Student: The target is shikimate kinase from a Deltaproteobacteria bacterium.

Target sequence: MEHKKSIALIGFRATGKTLLGRLLSEKCRLRYADMDEILTTDFSMTIREWVEHFGWESFREAESRLLLELAESPPLVVATGGGVVLLESNRQILAERFHVVWLQASCETIHERIREDRRSHSQRPALSGLPLEEEIRELLGCRLPLYRQVAHLTLWTDKEPVSNLVDQIISFLDCKNLEDTHLLP

Starting minibinder: MEDYSDEELIAILEQLAEHASEVEKFAVEYMIRALKRLRKNDPDKEEIRRLAVKFIERQLERIARRRRRR

Modelled complex:
Amino acid sequence: MEHKKSIALIGFRATGKTLLGRLLSEKCRLRYADMDEILTTDFSMTIREWVEHFGWESFREAESRLLLELAESPPLVVATGGGVVLLESNRQILAERFHVVWLQASCETIHERIREDRRSHSQRPALSGLPLEEEIRELLGCRLPLYRQVAHLTLWTDKEPVSNLVDQIISFLDCKNLEDTHLLP
Amino acid sequence: MEDYSDEELIAILEQLAEHASEVEKFAVEYMIRALKRLRKNDPDKEEIRRLAVKFIERQLERIARRRRRR
């Protein structure tokens, strides 16, 4: 029998993956993992420092190795980095091995949250000289189709209280469990 | 740690990585490659040596914590 699938939260930075992931893990009594936190810890440096010394390609490889390791572990809630979907192999792992929840917020909300979140400003390297809002729009635009490809459930974190979002995820998971029961060989 | 040669750092890194996570092993691999490639006077070499020492110190603290929990 297959193991129950883990839950992966995907979406651009500042869409609420960490807060929602922690609340969801508490309510479901699952372990919680934040991929960017694990990478930073295991690198013994920030992601910005890693990329400065070893480049984005090596970071994406480490990210991919971590995602596969988590997919093979006992079920948990995973908050992913905003760029995890850039590699096709990661998209395949997400779609096949996880219940994927895509967390969205408007570009305006993301911009405001990033400006207010000191931790987010310090952990990632700046991309080129673009103004922050324009950078967000460009990166989000490139990534939206990729998030859509892998998402099983889509939620807007800037339109509803977080407790409602947790309930919607749990309701989705309960529905999948009923489907799995009916799809016995 | 400042007194360790590159070869000594590499040996310690390899020993500690034997029981490390896959991401930690990956990080060690990149640090070792850089230590072997970069010339002694390259300013990037000093940064890589600092990162290697930081990794080693973290692993030693993990070991010390396990011994204290017995």
């Amino acid at each position: 029998m297959e193991h129950k699938k883990s839950i992966a939260l995907i979406g651009f930075r500042a869409t609420g993956k960490t807060l929602l992931g922690r609340l969801l893990s508490e309510k479901c009594r699952l372990r919680y993992a934040d991929m960017d936190e694990i990478l930073t810890t295991d690198f013994s440096m920030t992601i910005r420092e890693w990329v400065e010394h070893f480049g984005w390609e090596s970071f994406r490889e480490a990210e991919s190795r971590l995602l596969l390791e988590l997919a093979e572990s006992p079920p948990l809630v995973v908050a992913t980095g905003g760029g995890v979907v850039l590699l096709e192999s990661n998209r395949q792992i997400l779609a096949e091995r996880f219940h994927v929840v895509w967390l969205q917020a408007s570009c305006e909300t993301i911009h405001e949250r990033i400006r207010e979140d000191r931790r987010s400003h310090s952990q990632r390297p700046a991309l080129s000289g673009l103004p922050l809002e324009e950078e967000i729009r460009e990166l989000l635009g490139c990534r939206l189709p990729l998030y859509r490809q892998v998402a099983h459930l889509t939620l807007w974190t800037d339109k509803e209280p977080v407790s409602n979002l947790v309930d919607q995820i749990i309701s989705f998971l309960d529905c999948k469990n009923l489907e799995d029961t009916h799809l016995l060989p | 740690m400042e007194d360790y040669s590159d070869e000594e750092l590499i040996a310690i890194l390899e020993q500690l990585a034997e029981h490390a996570s896959e991401v930690e092993k990956f990080a060690v691999e990149y640090m070792i490659r850089a230590l072997k490639r970069l010339r002694k006077n390259d300013p990037d070499k000093e940064e890589i040596r600092r990162l290697a020492v930081k990794f080693i110190e973290r692993q030693l603290e993990r070991i010390a914590r396990r011994r204290r929990r017995r």

Tutor: All structures and binding outcomes here come from computation, with nothing measured.

Student: What does F55V do to the binder?

Tutor: It makes a poorer predicted binder, so the starting design remains the template, the best so far on which changes are made. Phe55, in the binder's third helix, grazes the target's Asp42 and Ser44, while the smaller valine grazes Phe43 and Ser44. Elsewhere, binder Glu22 gains a salt bridge to Arg65, but Ser21 loses its hydrogen bond to Asp42 and Val23 leaves Leu39. The smaller side chain may alter how the binder sits.

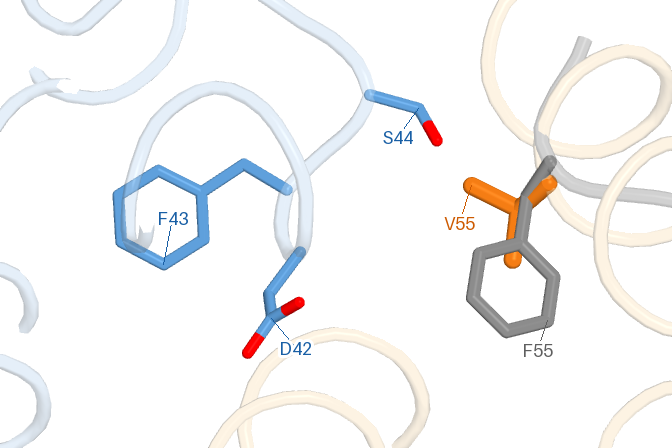
F55V near the target's Asp42, Phe43 and Ser44, with the old side chain gray, the new one orange and target residues blue. The close-ups each come from a single predicted structure, whose polar contacts are dashed; the text goes by what most predictions agree on, which may be fewer bonds.

Student: What about R58T, in the same helix?

Tutor: It ranks about the same and is not kept. Arg58 lies against the target's Thr41 and hydrogen bonds to its backbone, whereas threonine touches Ser44 instead. That hydrogen bond appears dispensable.

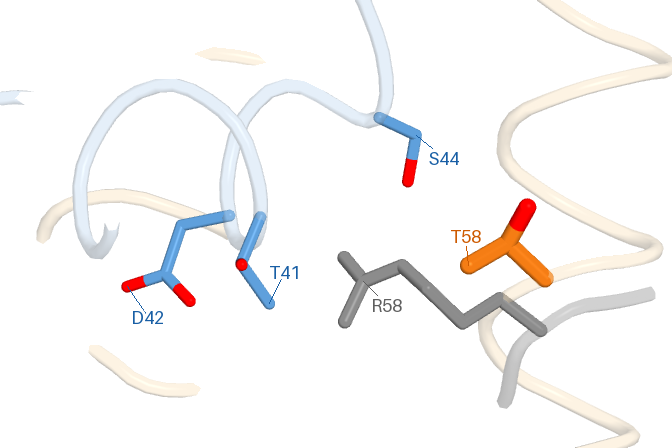
R58T with the target's Thr41, Asp42 and Ser44.

Student: And A27L, in the second helix?

Tutor: Computed binding drops sharply, and we keep alanine. Ala27 nestles against the target's Phe43 and Trp50. With leucine the binder cannot be placed reliably, so its new contacts are unknown. Probably there is room for a methyl group beside those rings and little more.

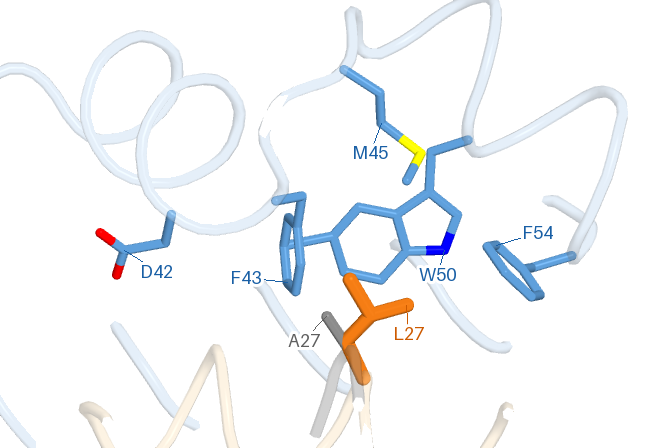
A27L among the target's Phe43, Met45, Trp50 and Phe54.

Student: How does V23Y fare, a turn earlier?

Tutor: It is predicted to destabilize the complex severely and is dropped. Val23 fits among the target's Leu39, Asp42, Phe43 and Leu66, a mostly hydrophobic patch suited to a compact nonpolar group. Tyrosine yields no trustworthy arrangement, plausibly because its ring is too large.

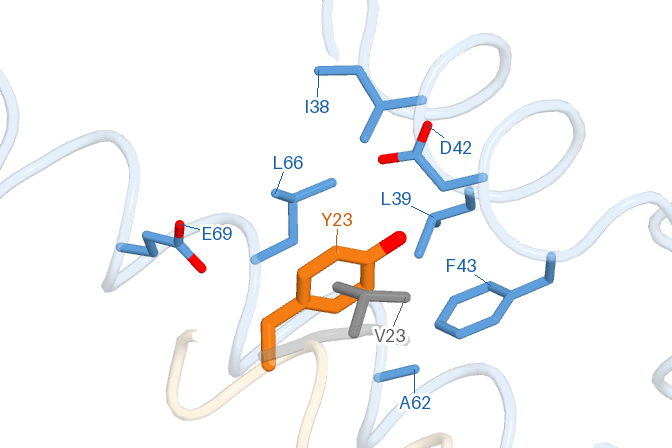
V23Y with the target's Leu39, Asp42, Phe43 and Leu66.

Student: What happens with R58K?

Tutor: It is predicted to be harmless, with no gain, so the template stands. Like threonine, lysine trades the contact with the target's Thr41 for one with Ser44. Binder Lys54 also gains a salt bridge to Glu49. With or without a positive charge at position 58, the result is similar.

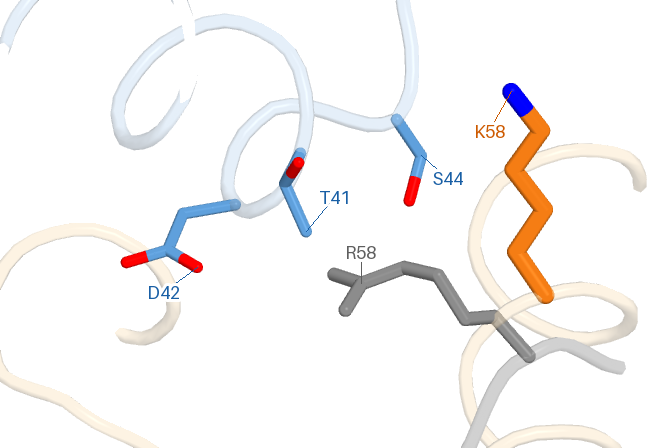
R58K beside the target's Thr41, Asp42 and Ser44.

Student: And R62F, further along the third helix?

Tutor: That design ranks worse and is set aside. Arg62 only brushes the target's Thr41 and Asp42, and phenylalanine finds no lasting partner. Losing a positive charge near Asp42 could matter, though such faint contacts leave the cause uncertain.

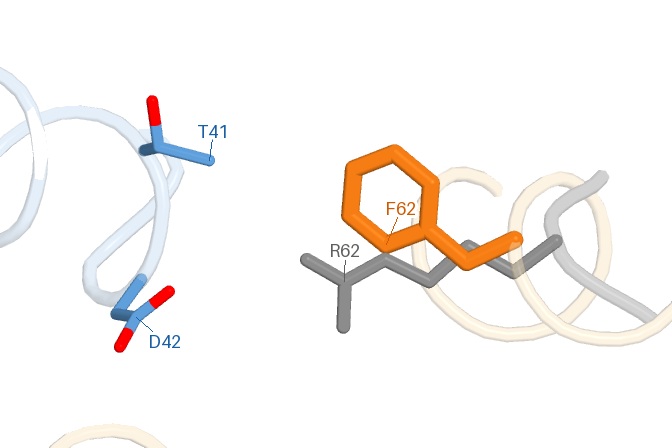
R62F near the target's Thr41 and Asp42.

Student: What does Y30H do?

Tutor: Computed binding goes up, and this becomes the template. Tyr30, in the second helix, rests against the target's Trp50, Phe54 and Ser58, and histidine touches the same residues. The contacts do not explain the gain, though a smaller ring may fit more comfortably.

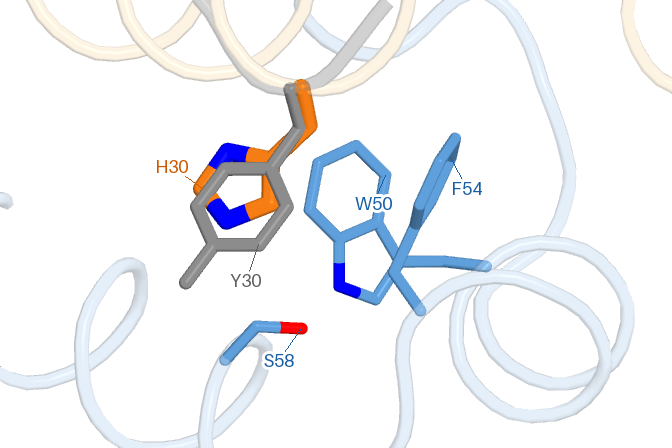
Y30H against the target's Trp50, Phe54 and Ser58.

Student: With His30 in place, what about E47D?

Tutor: Computed binding hardly moves, so Glu47 stays. Either acidic side chain reaches the target's His53 from the third helix, suggesting that the exact length matters little.

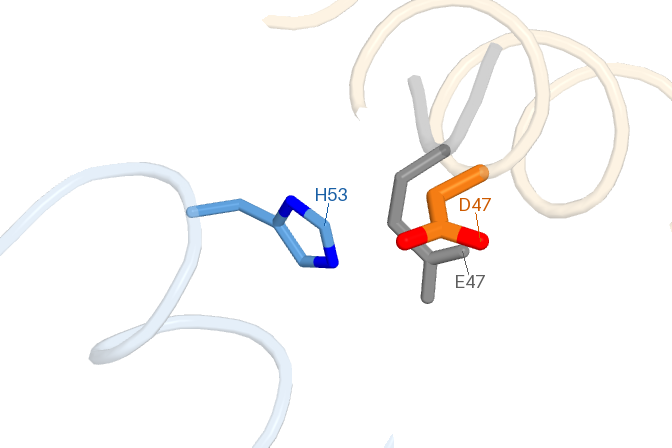
E47D beside the target's His53.

Student: What does F55V do on this template?

Tutor: It gives a much poorer predicted binder and is not carried forward. Phe55 now sits firmly against the target's Phe43 and Ser44, which valine only skims. A short, branched side chain seems unable to cover the surface that the ring reaches.

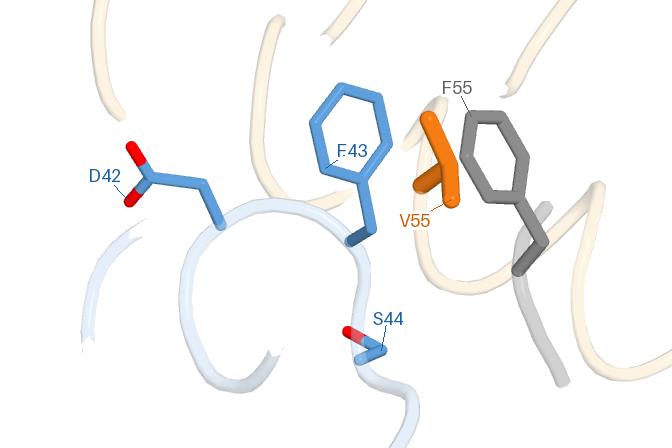
F55V on the His30 template, with the target's Asp42, Phe43 and Ser44.

Student: How about F26H+F55V+R58E?

Tutor: The combination is predicted to be very harmful, and the template stays. Beforehand, binder Phe26 spreads across the target's Trp50, Ser58, Glu61, Ala62 and Arg65, Phe55 meets Phe43 and Ser44, and Arg58 touches Ser44. Afterward there is no dependable model of the complex. F55V alone already causes a large drop, so we cannot tell what the other changes contribute.

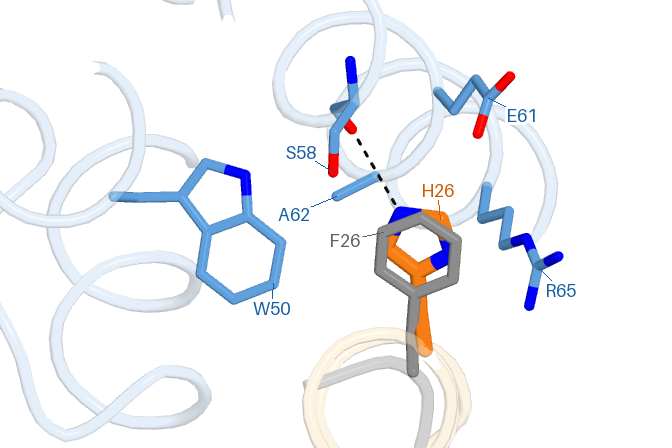
F26H with the target's Trp50, Ser58, Glu61, Ala62 and Arg65.

Student: And F55H?

Tutor: It is predicted to stabilize the complex and joins the template. Histidine gives up phenylalanine's close contact with the target's Phe43, but stays against Ser44 and hydrogen bonds to it. A ring with polar nitrogens may suit this loop, offering both a flat surface and a hydrogen bond partner.

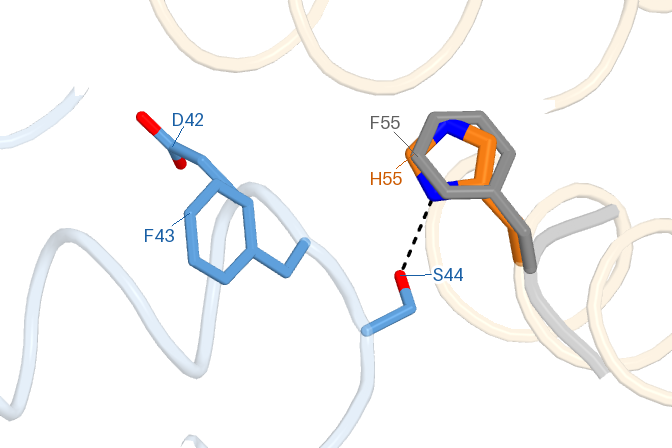
F55H beside the target's Asp42, Phe43 and Ser44.

Student: What comes of E22N+M31L+D44E?

Tutor: This is a better predicted binder, and all three changes enter the template. In the second helix, position 22 grazes the target's Glu69 either way, although asparagine removes a negative charge near it. Met31 lightly touches Phe43, Met45 and Phe54, while leucine settles against Phe54. In the third helix, Asp44 has no lasting partner, but the longer glutamate hydrogen bonds to the target's His53. Binder His55 also gains a hydrogen bond to the Phe43 backbone. Any of these could help, and no single change can take the credit.

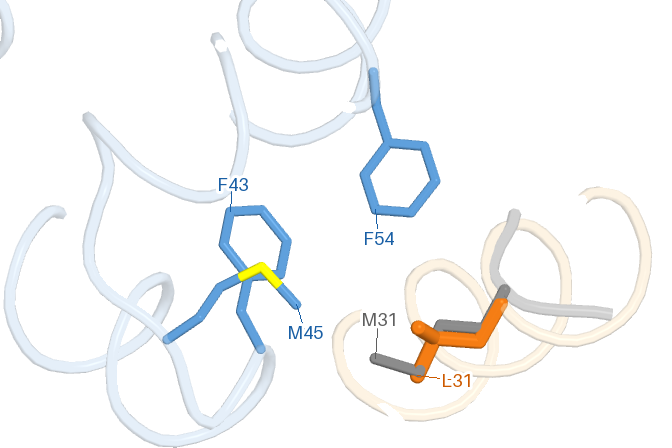
M31L with the target's Phe43, Met45 and Phe54.

Student: What about E24Q, in the second helix?

Tutor: It ranks about level with the template and is not adopted. Glu24 just brushes the target's Asp42, whereas neutral glutamine lies against it and forms a hydrogen bond. However, binder Lys54 loses its salt bridge to Glu49, and Gln59 loses its hydrogen bonds to Ser44 and the Thr41 backbone. The gains and losses may cancel.

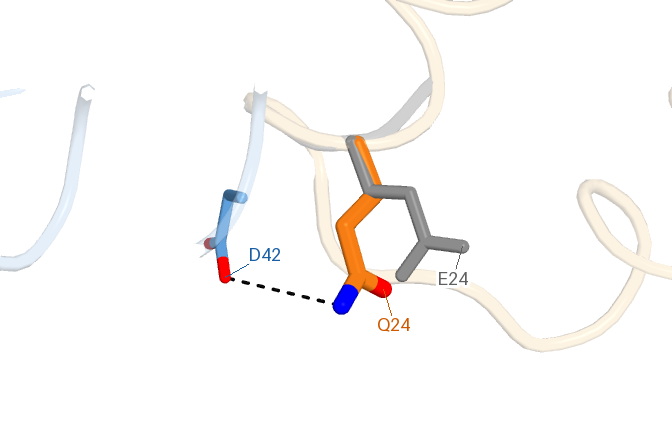
E24Q beside the target's Asp42.

Student: What if phenylalanine returns, with H55F?

Tutor: Computed binding is essentially unchanged, and His55 stays. Phenylalanine still touches the target's Ser44 but cannot make histidine's hydrogen bonds to it or to the Phe43 backbone. Binder Gln59 also loses its hydrogen bonds, and Arg62 leaves Thr41. Histidine's earlier advantage therefore seems to depend on the surrounding sequence, and here either ring serves.

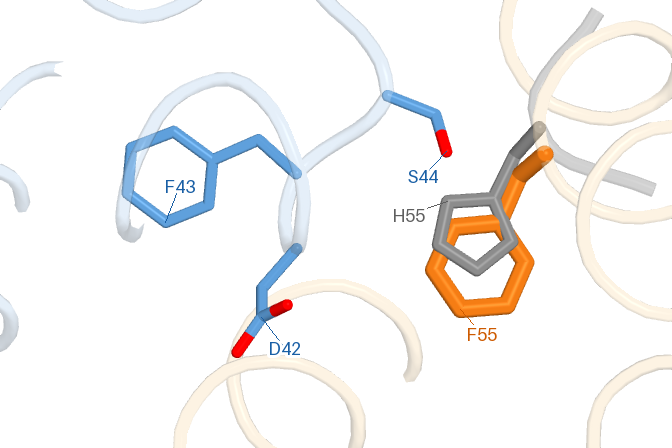
H55F with the target's Asp42, Phe43 and Ser44.

Student: How does I48L do?

Tutor: It is predicted to be harmful, so Ile48 is retained. Both side chains extend from the third helix to the target's His53 and Phe54, so the contacts offer no explanation. Isoleucine branches closer to the backbone, which might match those rings better.

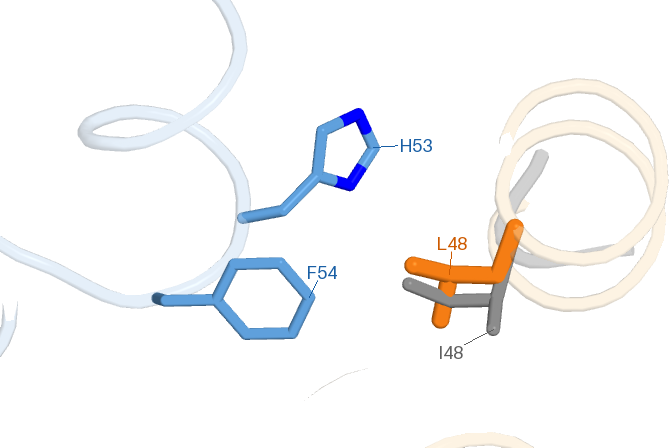
I48L against the target's His53 and Phe54.

Student: And F26Y?

Tutor: It is predicted to be harmless but no better, leaving Phe26 in the second helix. Tyrosine preserves the contacts with the target's Trp50, Ser58, Glu61, Ala62 and Arg65, and adds a hydrogen bond to the Ser58 backbone. The shared aromatic ring probably does most of the work.

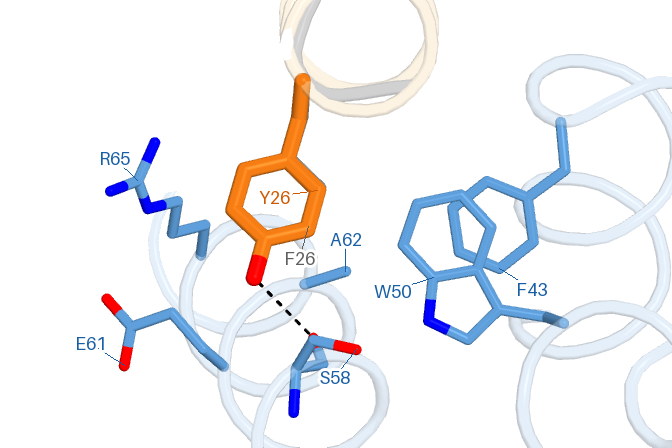
F26Y with the target's Trp50, Ser58, Glu61, Ala62 and Arg65.

Student: What does R50Q do?

Tutor: The design ranks much like the template, which stays. Arg50, in the third helix, only skims the target's Glu49, and glutamine makes no persistent contact. That charge at the margin apparently contributes little.

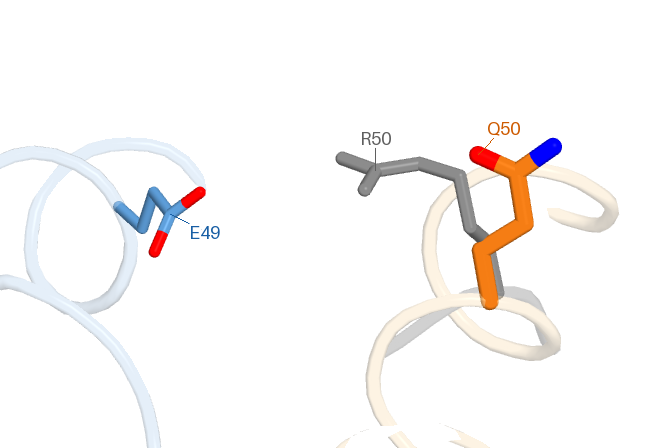
R50Q near the target's Glu49.

Student: What about H55R?

Tutor: Computed binding goes down, and histidine is kept. Arginine still touches the target's Ser44 and hydrogen bonds to the Phe43 backbone, but swaps the hydrogen bond to Ser44 for one to the Asp42 backbone. Meanwhile, binder Leu51 leaves His53, Lys54 loses its salt bridge to Glu49, and Arg58 leaves Ser44. The long side chain may shift the third helix. Together with valine's results, this suggests that a ring fits best here.

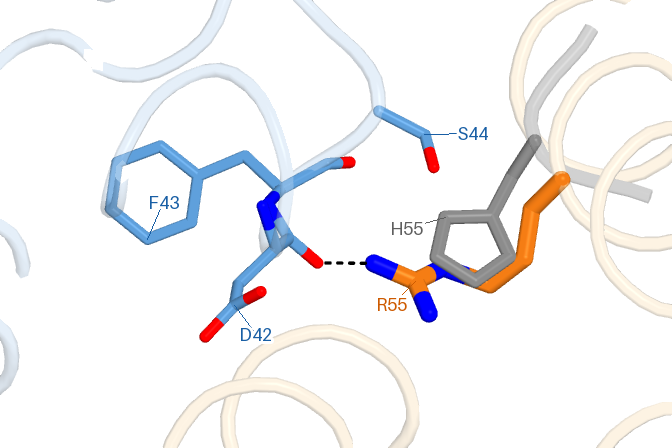
H55R beside the target's Asp42, Phe43 and Ser44.

Student: Which design comes out best overall?

Tutor: The one carrying E22N+Y30H+M31L+D44E+F55H. It is a far better predicted binder than the start, and its interface is modelled with confidence.

Final sequence: MEDYSDEELIAILEQLAEHASNVEKFAVEHLIRALKRLRKNDPEKEEIRRLAVKHIERQLERIARRRRRR

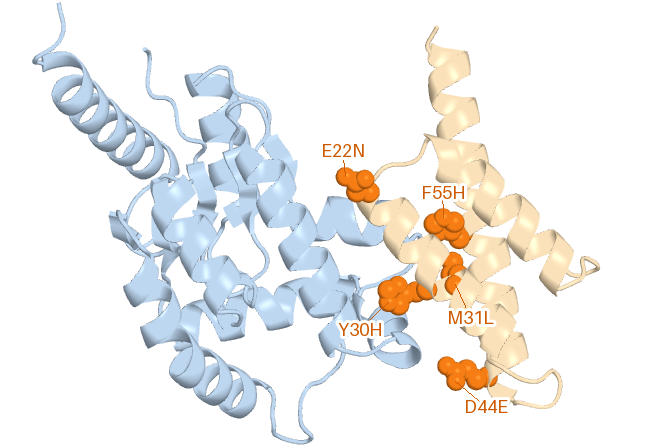
The whole final complex, with the target pale blue, the binder pale orange and side chains that differ from the start as orange spheres.

Student: So what does this target want from a binder?

Tutor: The predictions favor a closely fitted second helix against the target's hydrophobic patch. That means compact Val23 near Leu39, Phe43 and Leu66, tiny Ala27 against Phe43 and Trp50, and phenylalanine or tyrosine at position 26, lying between Trp50 and Arg65. Histidine is preferred to tyrosine at position 30, beside Trp50 and Phe54.

On the third helix, they favor isoleucine at position 48 against His53 and Phe54, and a ring at position 55 by the target's Ser44, with histidine at least matching phenylalanine. Asn22, Leu31 and Glu44 are supported only as a group. Polar contacts surround this core in the final model: binder Ser21 and Arg62 pair with Asp42, Lys54 with Glu49, and Gln59 with Thr41 and Ser44. Positions 24, 47, 50 and 58 tolerate the single polar changes tried.

The predictions argue most strongly against bulk at positions 23 and 27 and valine at 55, and also against arginine at 55, leucine at 48 and phenylalanine at 62. An added hydrogen bond does not by itself ensure better computed binding.